The target was a nucleotide-diphospho-sugar transferase domain-containing protein from Protochlamydia.

Target sequence: MAYTVVGYYTEQTSYAEEIQNLAASLKCFNLPMDLVGIPTQGSWQANTQYKAYFIKQMLIRHYPRDILYLDADARVQQYPALFDKADFDLAVFYWHNKELISSTLYFANNPKTFELVERWIACCFENLDIWDQKVLQYVIQESKDLNLSIKMLPPSYCQIFDLMQDEGEPVIEQFQASRRFKDEIDGTAD

Starting minibinder sequence: MDTVKILEELAEHLTEETVKKEFEKIVKKLFPEYDFDKEQIYMLYKFAKSAVFENPGLWEALKKL

Predicted structure:
């Protein structure tokens, strides 16, 4: 299924430079993209559901195309061939086979995944103090009724630049701007 | 396919009642050039209900993109 790479960044922050690096890496592989700037202050940023809400917007906007969500500080280092013949509903990475990392998320654009994302948004509203990544992990566990076909991504598709150097050559590398720019970035950790 | 433009046209011809009862008929009347299958009709229904009627903020954000 054809897909579009989607992502967002907070305007007027160091993430504006990060998103340019992501865009350049996607252009190297001729990957279609939709990268959206959002204001640094607004109701959307104060809402714990923004990543899930953004993904819902992208599923609607790009329907019937699938979407590959990438954090603004990701970079595509090799052609991501796993997604060429995607026959799964969802692709996610679990670090140490335990912790879902939401920096790379693939969604087939269908009724099952749309419902999953709606559940993710709803659960975020009921759990405002819980990291949206942990909410997603919980929602996936609680949505067995959807019968999602889930691909477990290899580490190379969500490779944290300094913590995972022993995993070999990355396909999609994560540069974790929030950790690198902690003293400069106020409230921009996603 | 430009789903947001399809939804804009649908929003002009739908009410909450017709989206529940008449959706497929209205979609096929407005867009006879598309050969939408049942899943596509269902997804457009979900998008219209979710974005156009239930969440005006989402709808405004989609129109800006």

All structures and binding effects described here were inferred by computation, not measured.

## Step 1: positions 4, 57 and 62

The binder's substitutions were valine 4 to aspartate in helix 1, and glycine 57 to valine and leucine 62 to phenylalanine in helix 4. Val4 had rested on target Arg61, Gly57 had grazed target Tyr53, and Leu62 had lain against target Gln57, Ile60 and Arg61. In predicted binding, the variant was far inferior to the starting design, which remained the parent. It could not be placed reliably on the target; the bulkier helix 4 residues may have crowded the interface.

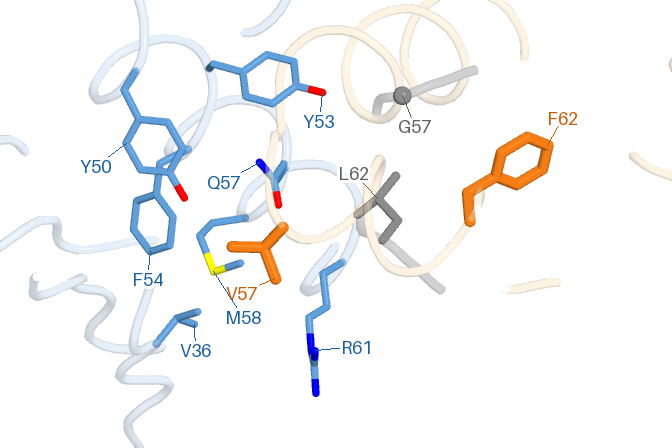
Leucine 62 to phenylalanine and glycine 57 to valine, overlaid on the parent's pose near target Tyr53, Gln57 and Arg61, with old side chains gray, new ones orange and target residues blue. These views use one predicted model apiece and draw its polar contacts as dashes; the discussion ignores those that don't recur across predictions.

## Step 2: position 40

Helix 3 was changed by glutamine 40 to glutamate, where Gln40 had leaned on target Tyr63. What followed was a predicted enhancement of binding, and this variant became the parent. Glu40 kept that contact, while binder Lys46 gained a salt bridge to target Glu115 and binder Leu58 a backbone hydrogen bond to target Gln57. The benefit may therefore have been indirect.

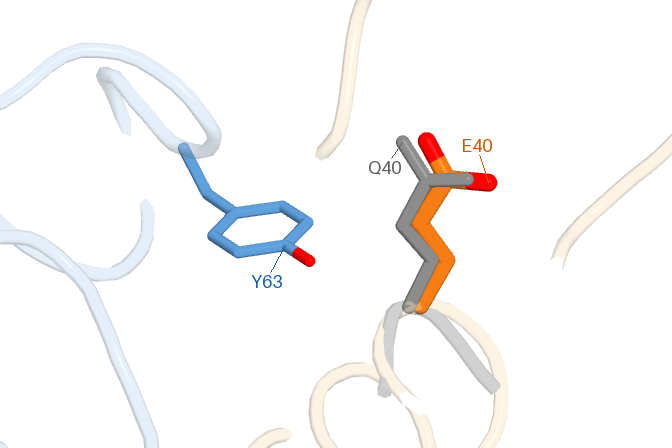
Glutamine 40 to glutamate, beside target Tyr63.

## Step 3: position 65

Leucine 65 to glutamine replaced the binder's last residue, which had brushed target Val36, Gln57, Met58 and Arg61. Modelled binding worsened greatly, and the parent was kept. Gln65 lay against target Val36 and Arg61 and hydrogen-bonded to the latter, but binder Met1 and Thr3 lost target Tyr63, and binder Val4 lost target Arg61. Local gains apparently came at the N-terminus's expense.

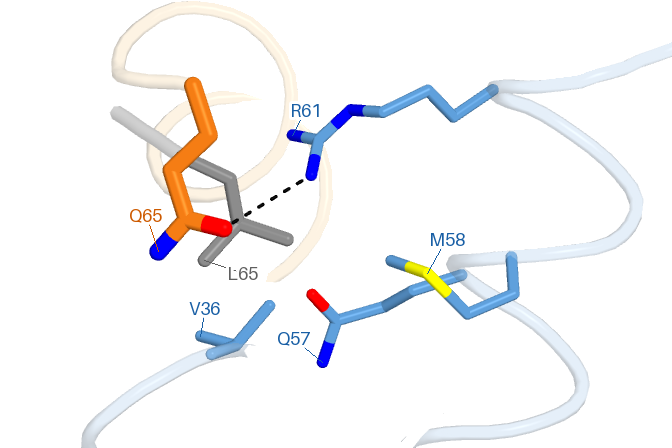
Leucine 65 to glutamine, with target Val36, Gln57, Met58 and Arg61.

## Step 4: positions 40, 46 and 51

Helix 3 received glutamate 40 to tyrosine, lysine 46 to glutamate and alanine 51 to glycine. Glu40 had contacted target Tyr63, Lys46 had lain on target Phe114 and formed salt bridges with target Glu115 and Glu118, and Ala51 had skimmed target Ile60. These substitutions left the binder far inferior in expected affinity, and they were dropped. No dependable complex emerged. Plausibly, Glu46 repelled the target's glutamates, or glycine destabilized the helix.

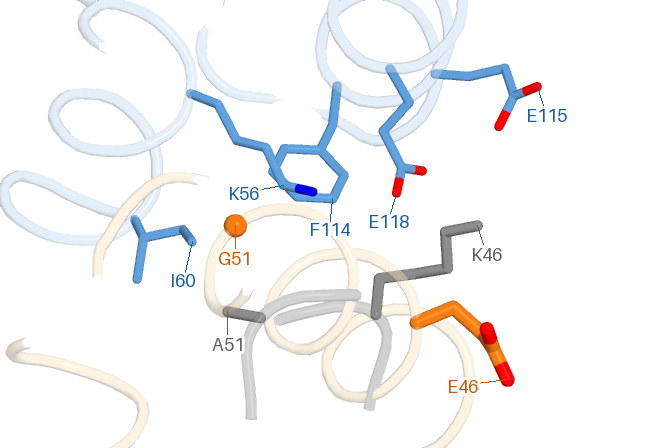
Lysine 46 to glutamate and alanine 51 to glycine, overlaid on the parent's pose near target Ile60, Phe114, Glu115 and Glu118.

## Step 5: positions 58, 61 and 65

The binder was changed by leucine 58 to methionine and alanine 61 to glutamate in helix 4, plus leucine 65 to glutamine. Leu58 had covered target Tyr53, Lys56 and Gln57; Ala61 had just reached target Tyr53 and Gln57; Leu65 had made only glancing contacts. Predicted binding was impaired, so the parent stayed. Met58 kept leucine's packing without its backbone hydrogen bonds, and Glu61 hydrogen-bonded to target Tyr53 and Gln57. The N-terminal losses of step 3 recurred, casting suspicion on Gln65.

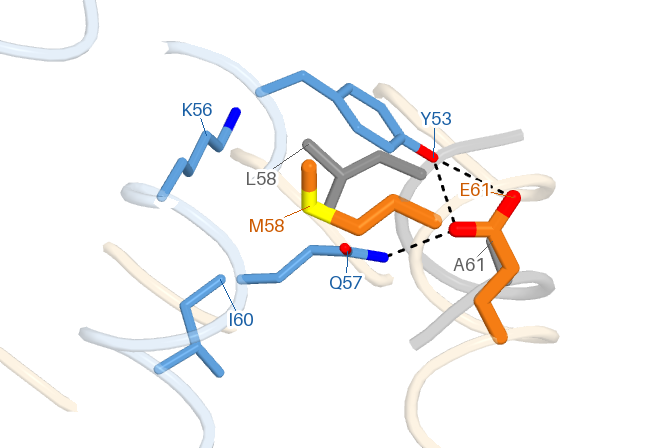
Leucine 58 to methionine and alanine 61 to glutamate, with target Tyr53, Lys56 and Gln57.

## Step 6: positions 46, 50 and 61

This step combined lysine 46 to leucine, serine 50 to aspartate and alanine 61 to serine. Lys46 and Ser50, in helix 3, had both contacted target Phe114, and Ala61 had grazed target Tyr53 and Gln57. Computed binding worsened sharply, and nothing was retained. Leu46 met target Pro111 and Phe114 but gave up lysine's salt bridges, while Ser61 remained peripheral. Asp50 paired with target Lys56 yet sat near target Glu118, where repulsion may have outweighed the attraction.

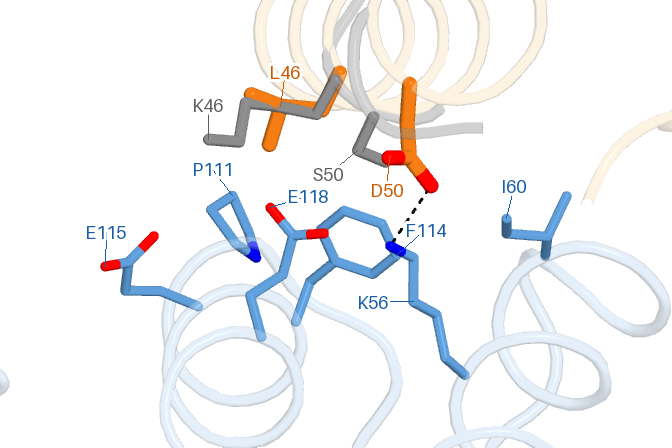
Serine 50 to aspartate and lysine 46 to leucine, with target Lys56, Pro111, Phe114 and Glu118.

## Step 7: positions 46, 58 and 61

The substitutions were lysine 46 to leucine, leucine 58 to methionine and alanine 61 to glutamate. Lys46 had engaged target Phe114, Glu115 and Glu118, while Leu58 and, faintly, Ala61 had met the patch around target Tyr53. Together they made the binder superior in predicted binding, and it became the parent. Leu46 rested on target Pro111 and Phe114, Met58 preserved the packing, and Glu61 hydrogen-bonded to target Tyr53. Nonpolar contact and the new bond may have more than repaid the lost salt bridges, although no substitution was tested alone.

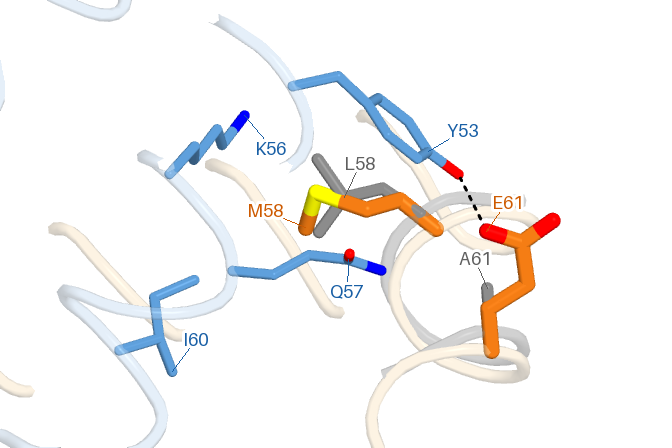
Leucine 58 to methionine and alanine 61 to glutamate, near target Tyr53, Lys56, Gln57 and Ile60.

## Step 8: positions 3, 11 and 65

The binder was changed by threonine 3 to serine and alanine 11 to serine in helix 1, plus leucine 65 to glutamine. Thr3 had hydrogen-bonded to the backbone of target Tyr63, Ala11 had lacked a lasting target contact, and Leu65 had made a backbone hydrogen bond to target Arg61. A large predicted impairment followed, leaving the parent in place. Neither serine engaged the target steadily. Gln65 lay against target Arg61, and binder Met1 and Val4 again lost contacts, suggesting a loosened N-terminus.

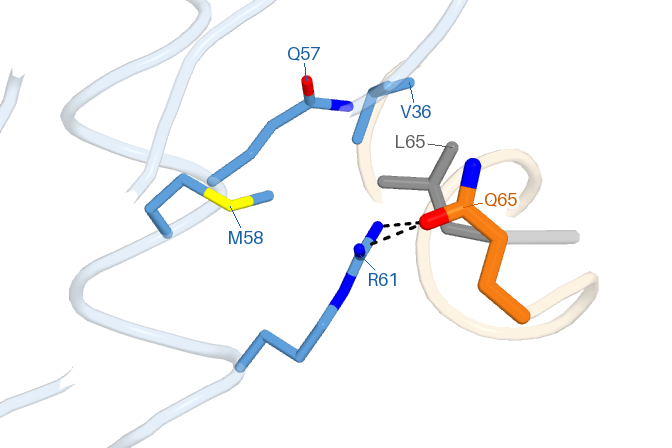
Leucine 65 to glutamine, near target Val36, Gln57, Met58 and Arg61.

## Step 9: positions 42, 43 and 65

Tyrosine 42 to threonine and methionine 43 to isoleucine, in helix 3, accompanied leucine 65 to tryptophan. Tyr42 had touched target Pro111; Met43, target Tyr63, Asn110 and Pro111; and Leu65, target Arg61. Modelled binding worsened, and the variant was set aside. Thr42 and Ile43 kept the same partners, and Trp65 spread over target Gln57, Met58 and Arg61. However, binder Val4 and Leu62 lost target Arg61, perhaps through competition from the large indole.

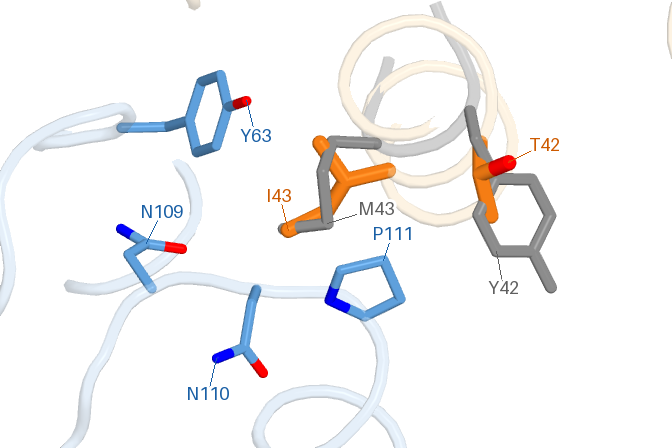
Methionine 43 to isoleucine and tyrosine 42 to threonine, with target Tyr63, Asn110 and Pro111.

## Step 10: position 3

Threonine 3 to serine was tested alone, where Thr3 had bonded to the backbone of target Tyr63. In expected binding, the variant was on par with the parent, which was kept. Ser3 hydrogen-bonded to the backbone of target Ile60 instead, seemingly an even exchange. This pointed away from Ser3 as the main cause in step 8.

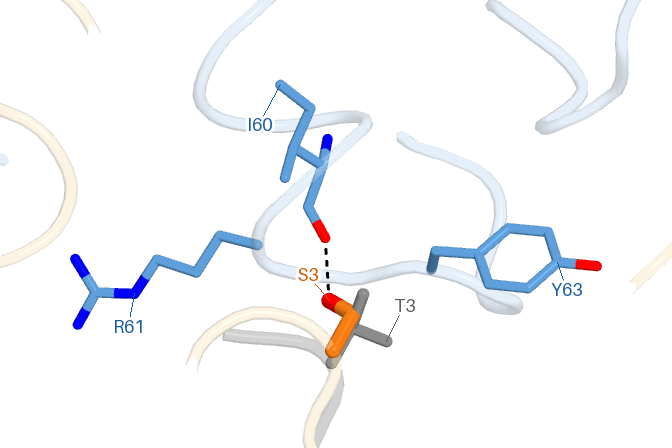
Threonine 3 to serine, with target Ile60, Arg61 and Tyr63.

## Step 11: positions 4, 47 and 58

The binder was changed by valine 4 to phenylalanine, phenylalanine 47 to tryptophan and methionine 58 to isoleucine. Val4 had contacted target Arg61; Phe47, in helix 3, target Ile60, Tyr63 and Phe114; and Met58, target Tyr53, Lys56 and Gln57. Predicted binding was severely impaired, and the parent remained. Phe4 reached more of the target and Trp47 kept its predecessor's partners, but Ile58 only grazed target Tyr53, and binder Leu62 lost target Ile60 and Arg61. Larger rings or the β-branched isoleucine may have displaced helix 4.

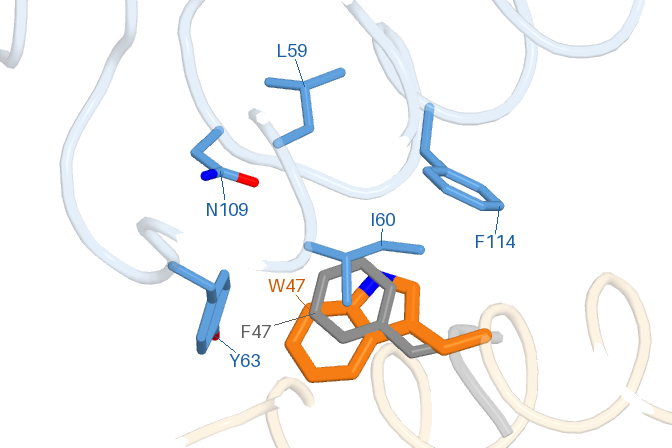
Phenylalanine 47 to tryptophan, with target Ile60, Tyr63 and Phe114.

## Step 12: positions 39, 40 and 65

This step introduced glutamate 39 to arginine, glutamate 40 to isoleucine and leucine 65 to valine. The old residues had contacted target Pro111, Tyr63 and Arg61, respectively. Computed binding worsened greatly, and none was carried forward. Without a trustworthy bound arrangement, contacts could not explain the result.

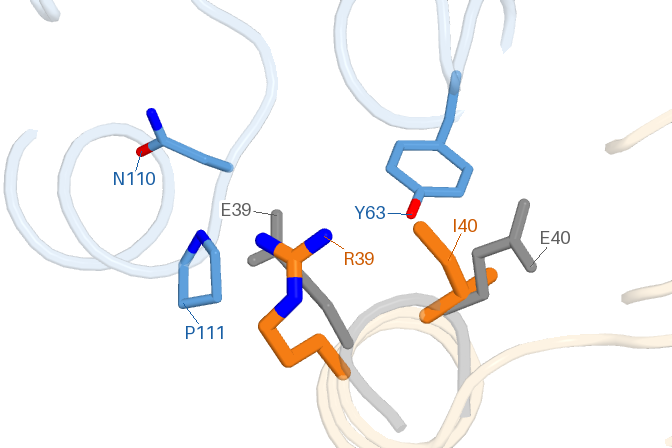
Glutamate 39 to arginine and glutamate 40 to isoleucine, overlaid on the parent's pose near target Tyr63, Asn110 and Pro111.

## Step 13: positions 7, 39 and 62

The substitutions were leucine 7 to glycine, glutamate 39 to valine and leucine 62 to phenylalanine. Leu7 had skimmed target Ile60, Glu39 had rested on target Pro111, and Leu62 on target Gln57, Ile60 and Arg61. The variant was predicted to be a far inferior binder and was discarded. Its placement was unresolved, as in step 1, which also contained Phe62. That ring may have fitted poorly, although Gly7 could also have weakened helix 1.

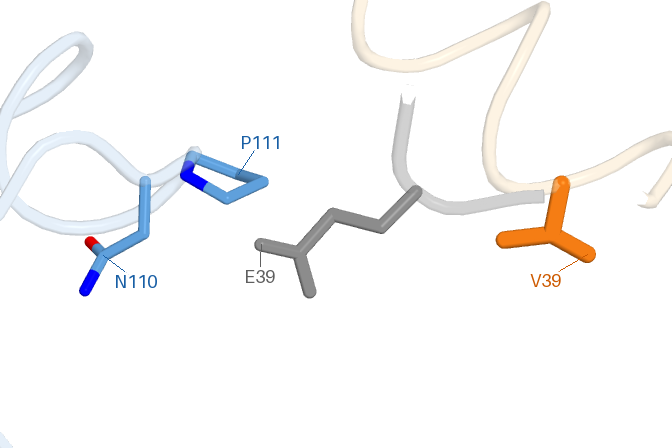
Glutamate 39 to valine, overlaid on the parent's pose near target Asn110 and Pro111.

## Step 14: position 65

The parent was changed only by leucine 65 to glutamine, where Leu65 had made a backbone hydrogen bond to target Arg61. Impairment of modelled binding followed, and leucine was retained. Gln65 lost that bond and scarcely reached the arginine. The binder's N-terminal contacts survived this time, so their loss could not fully explain glutamine's recurring cost.

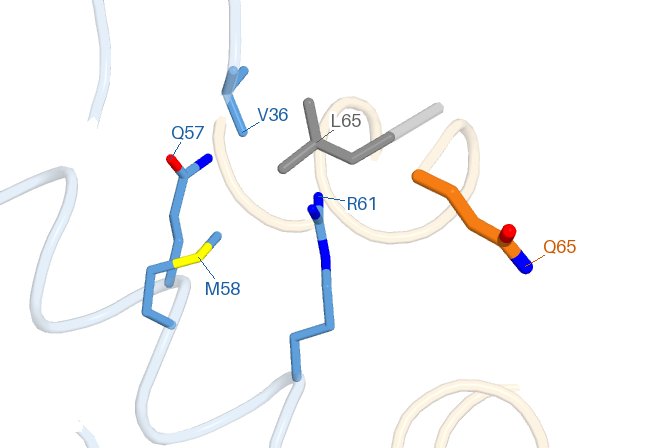
Leucine 65 to glutamine, beside target Val36, Gln57, Met58 and Arg61.

## Step 15: position 3

Threonine 3 to valine removed the hydroxyl that had bonded to the backbone of target Tyr63. Predicted binding held about level, and the parent stayed. The similarly shaped Val3 nestled against target Ile60 and Tyr63, so nonpolar packing presumably compensated for the hydrogen bond.

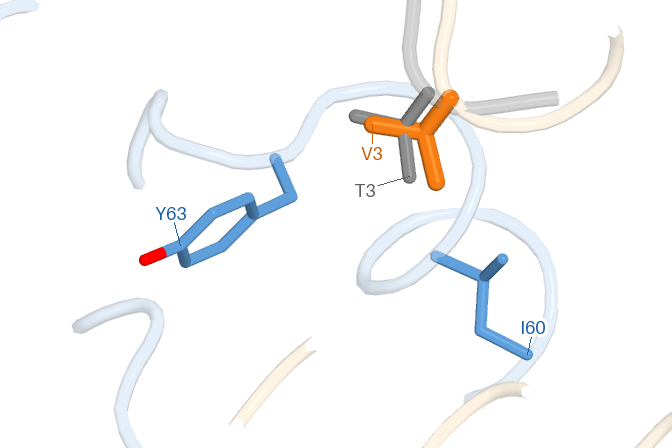
Threonine 3 to valine, with target Ile60 and Tyr63.

## The resulting design

The best design came from step 7 and was predicted to bind far better than the start, with a confidently modelled interface. It carried glutamine 40 to glutamate, lysine 46 to leucine, leucine 58 to methionine and alanine 61 to glutamate.

Final sequence: MDTVKILEELAEHLTEETVKKEFEKIVKKLFPEYDFDKEEIYMLYLFAKSAVFENPGMWEELKKL

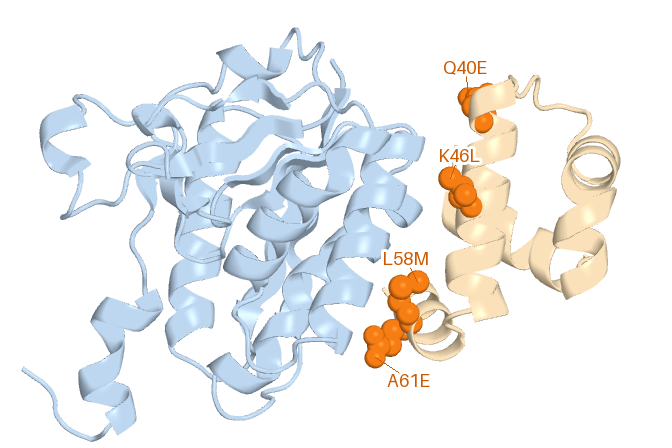
The whole final complex, with the target pale blue, the binder pale orange and side chains differing from the start as orange spheres.

The predictions favored a largely nonpolar binder face with polar edges. In helix 3, Met43, Leu46 and Phe47 covered target Ile60, Tyr63, Pro111 and Phe114 between them. Glutamate was preferred to glutamine at position 40, and the small, neutral Ser50 hydrogen-bonded to both target Lys56 and Glu118. In helix 4, the aliphatic Met58 and Leu62 lay along the target helix from Tyr53 to Arg61, with binder Glu61 hydrogen-bonding to target Tyr53. Binder Val4 and Leu65 both engaged target Arg61, while position 3 accepted threonine, serine or valine.

The predictions most clearly disfavored glutamine at binder position 65. On weaker evidence, drawn from combined substitutions, they also argued against acidic residues at 46 or 50, phenylalanine at 62, isoleucine at 58, larger rings at 4 or 47, and glycine at helical positions 7 or 51.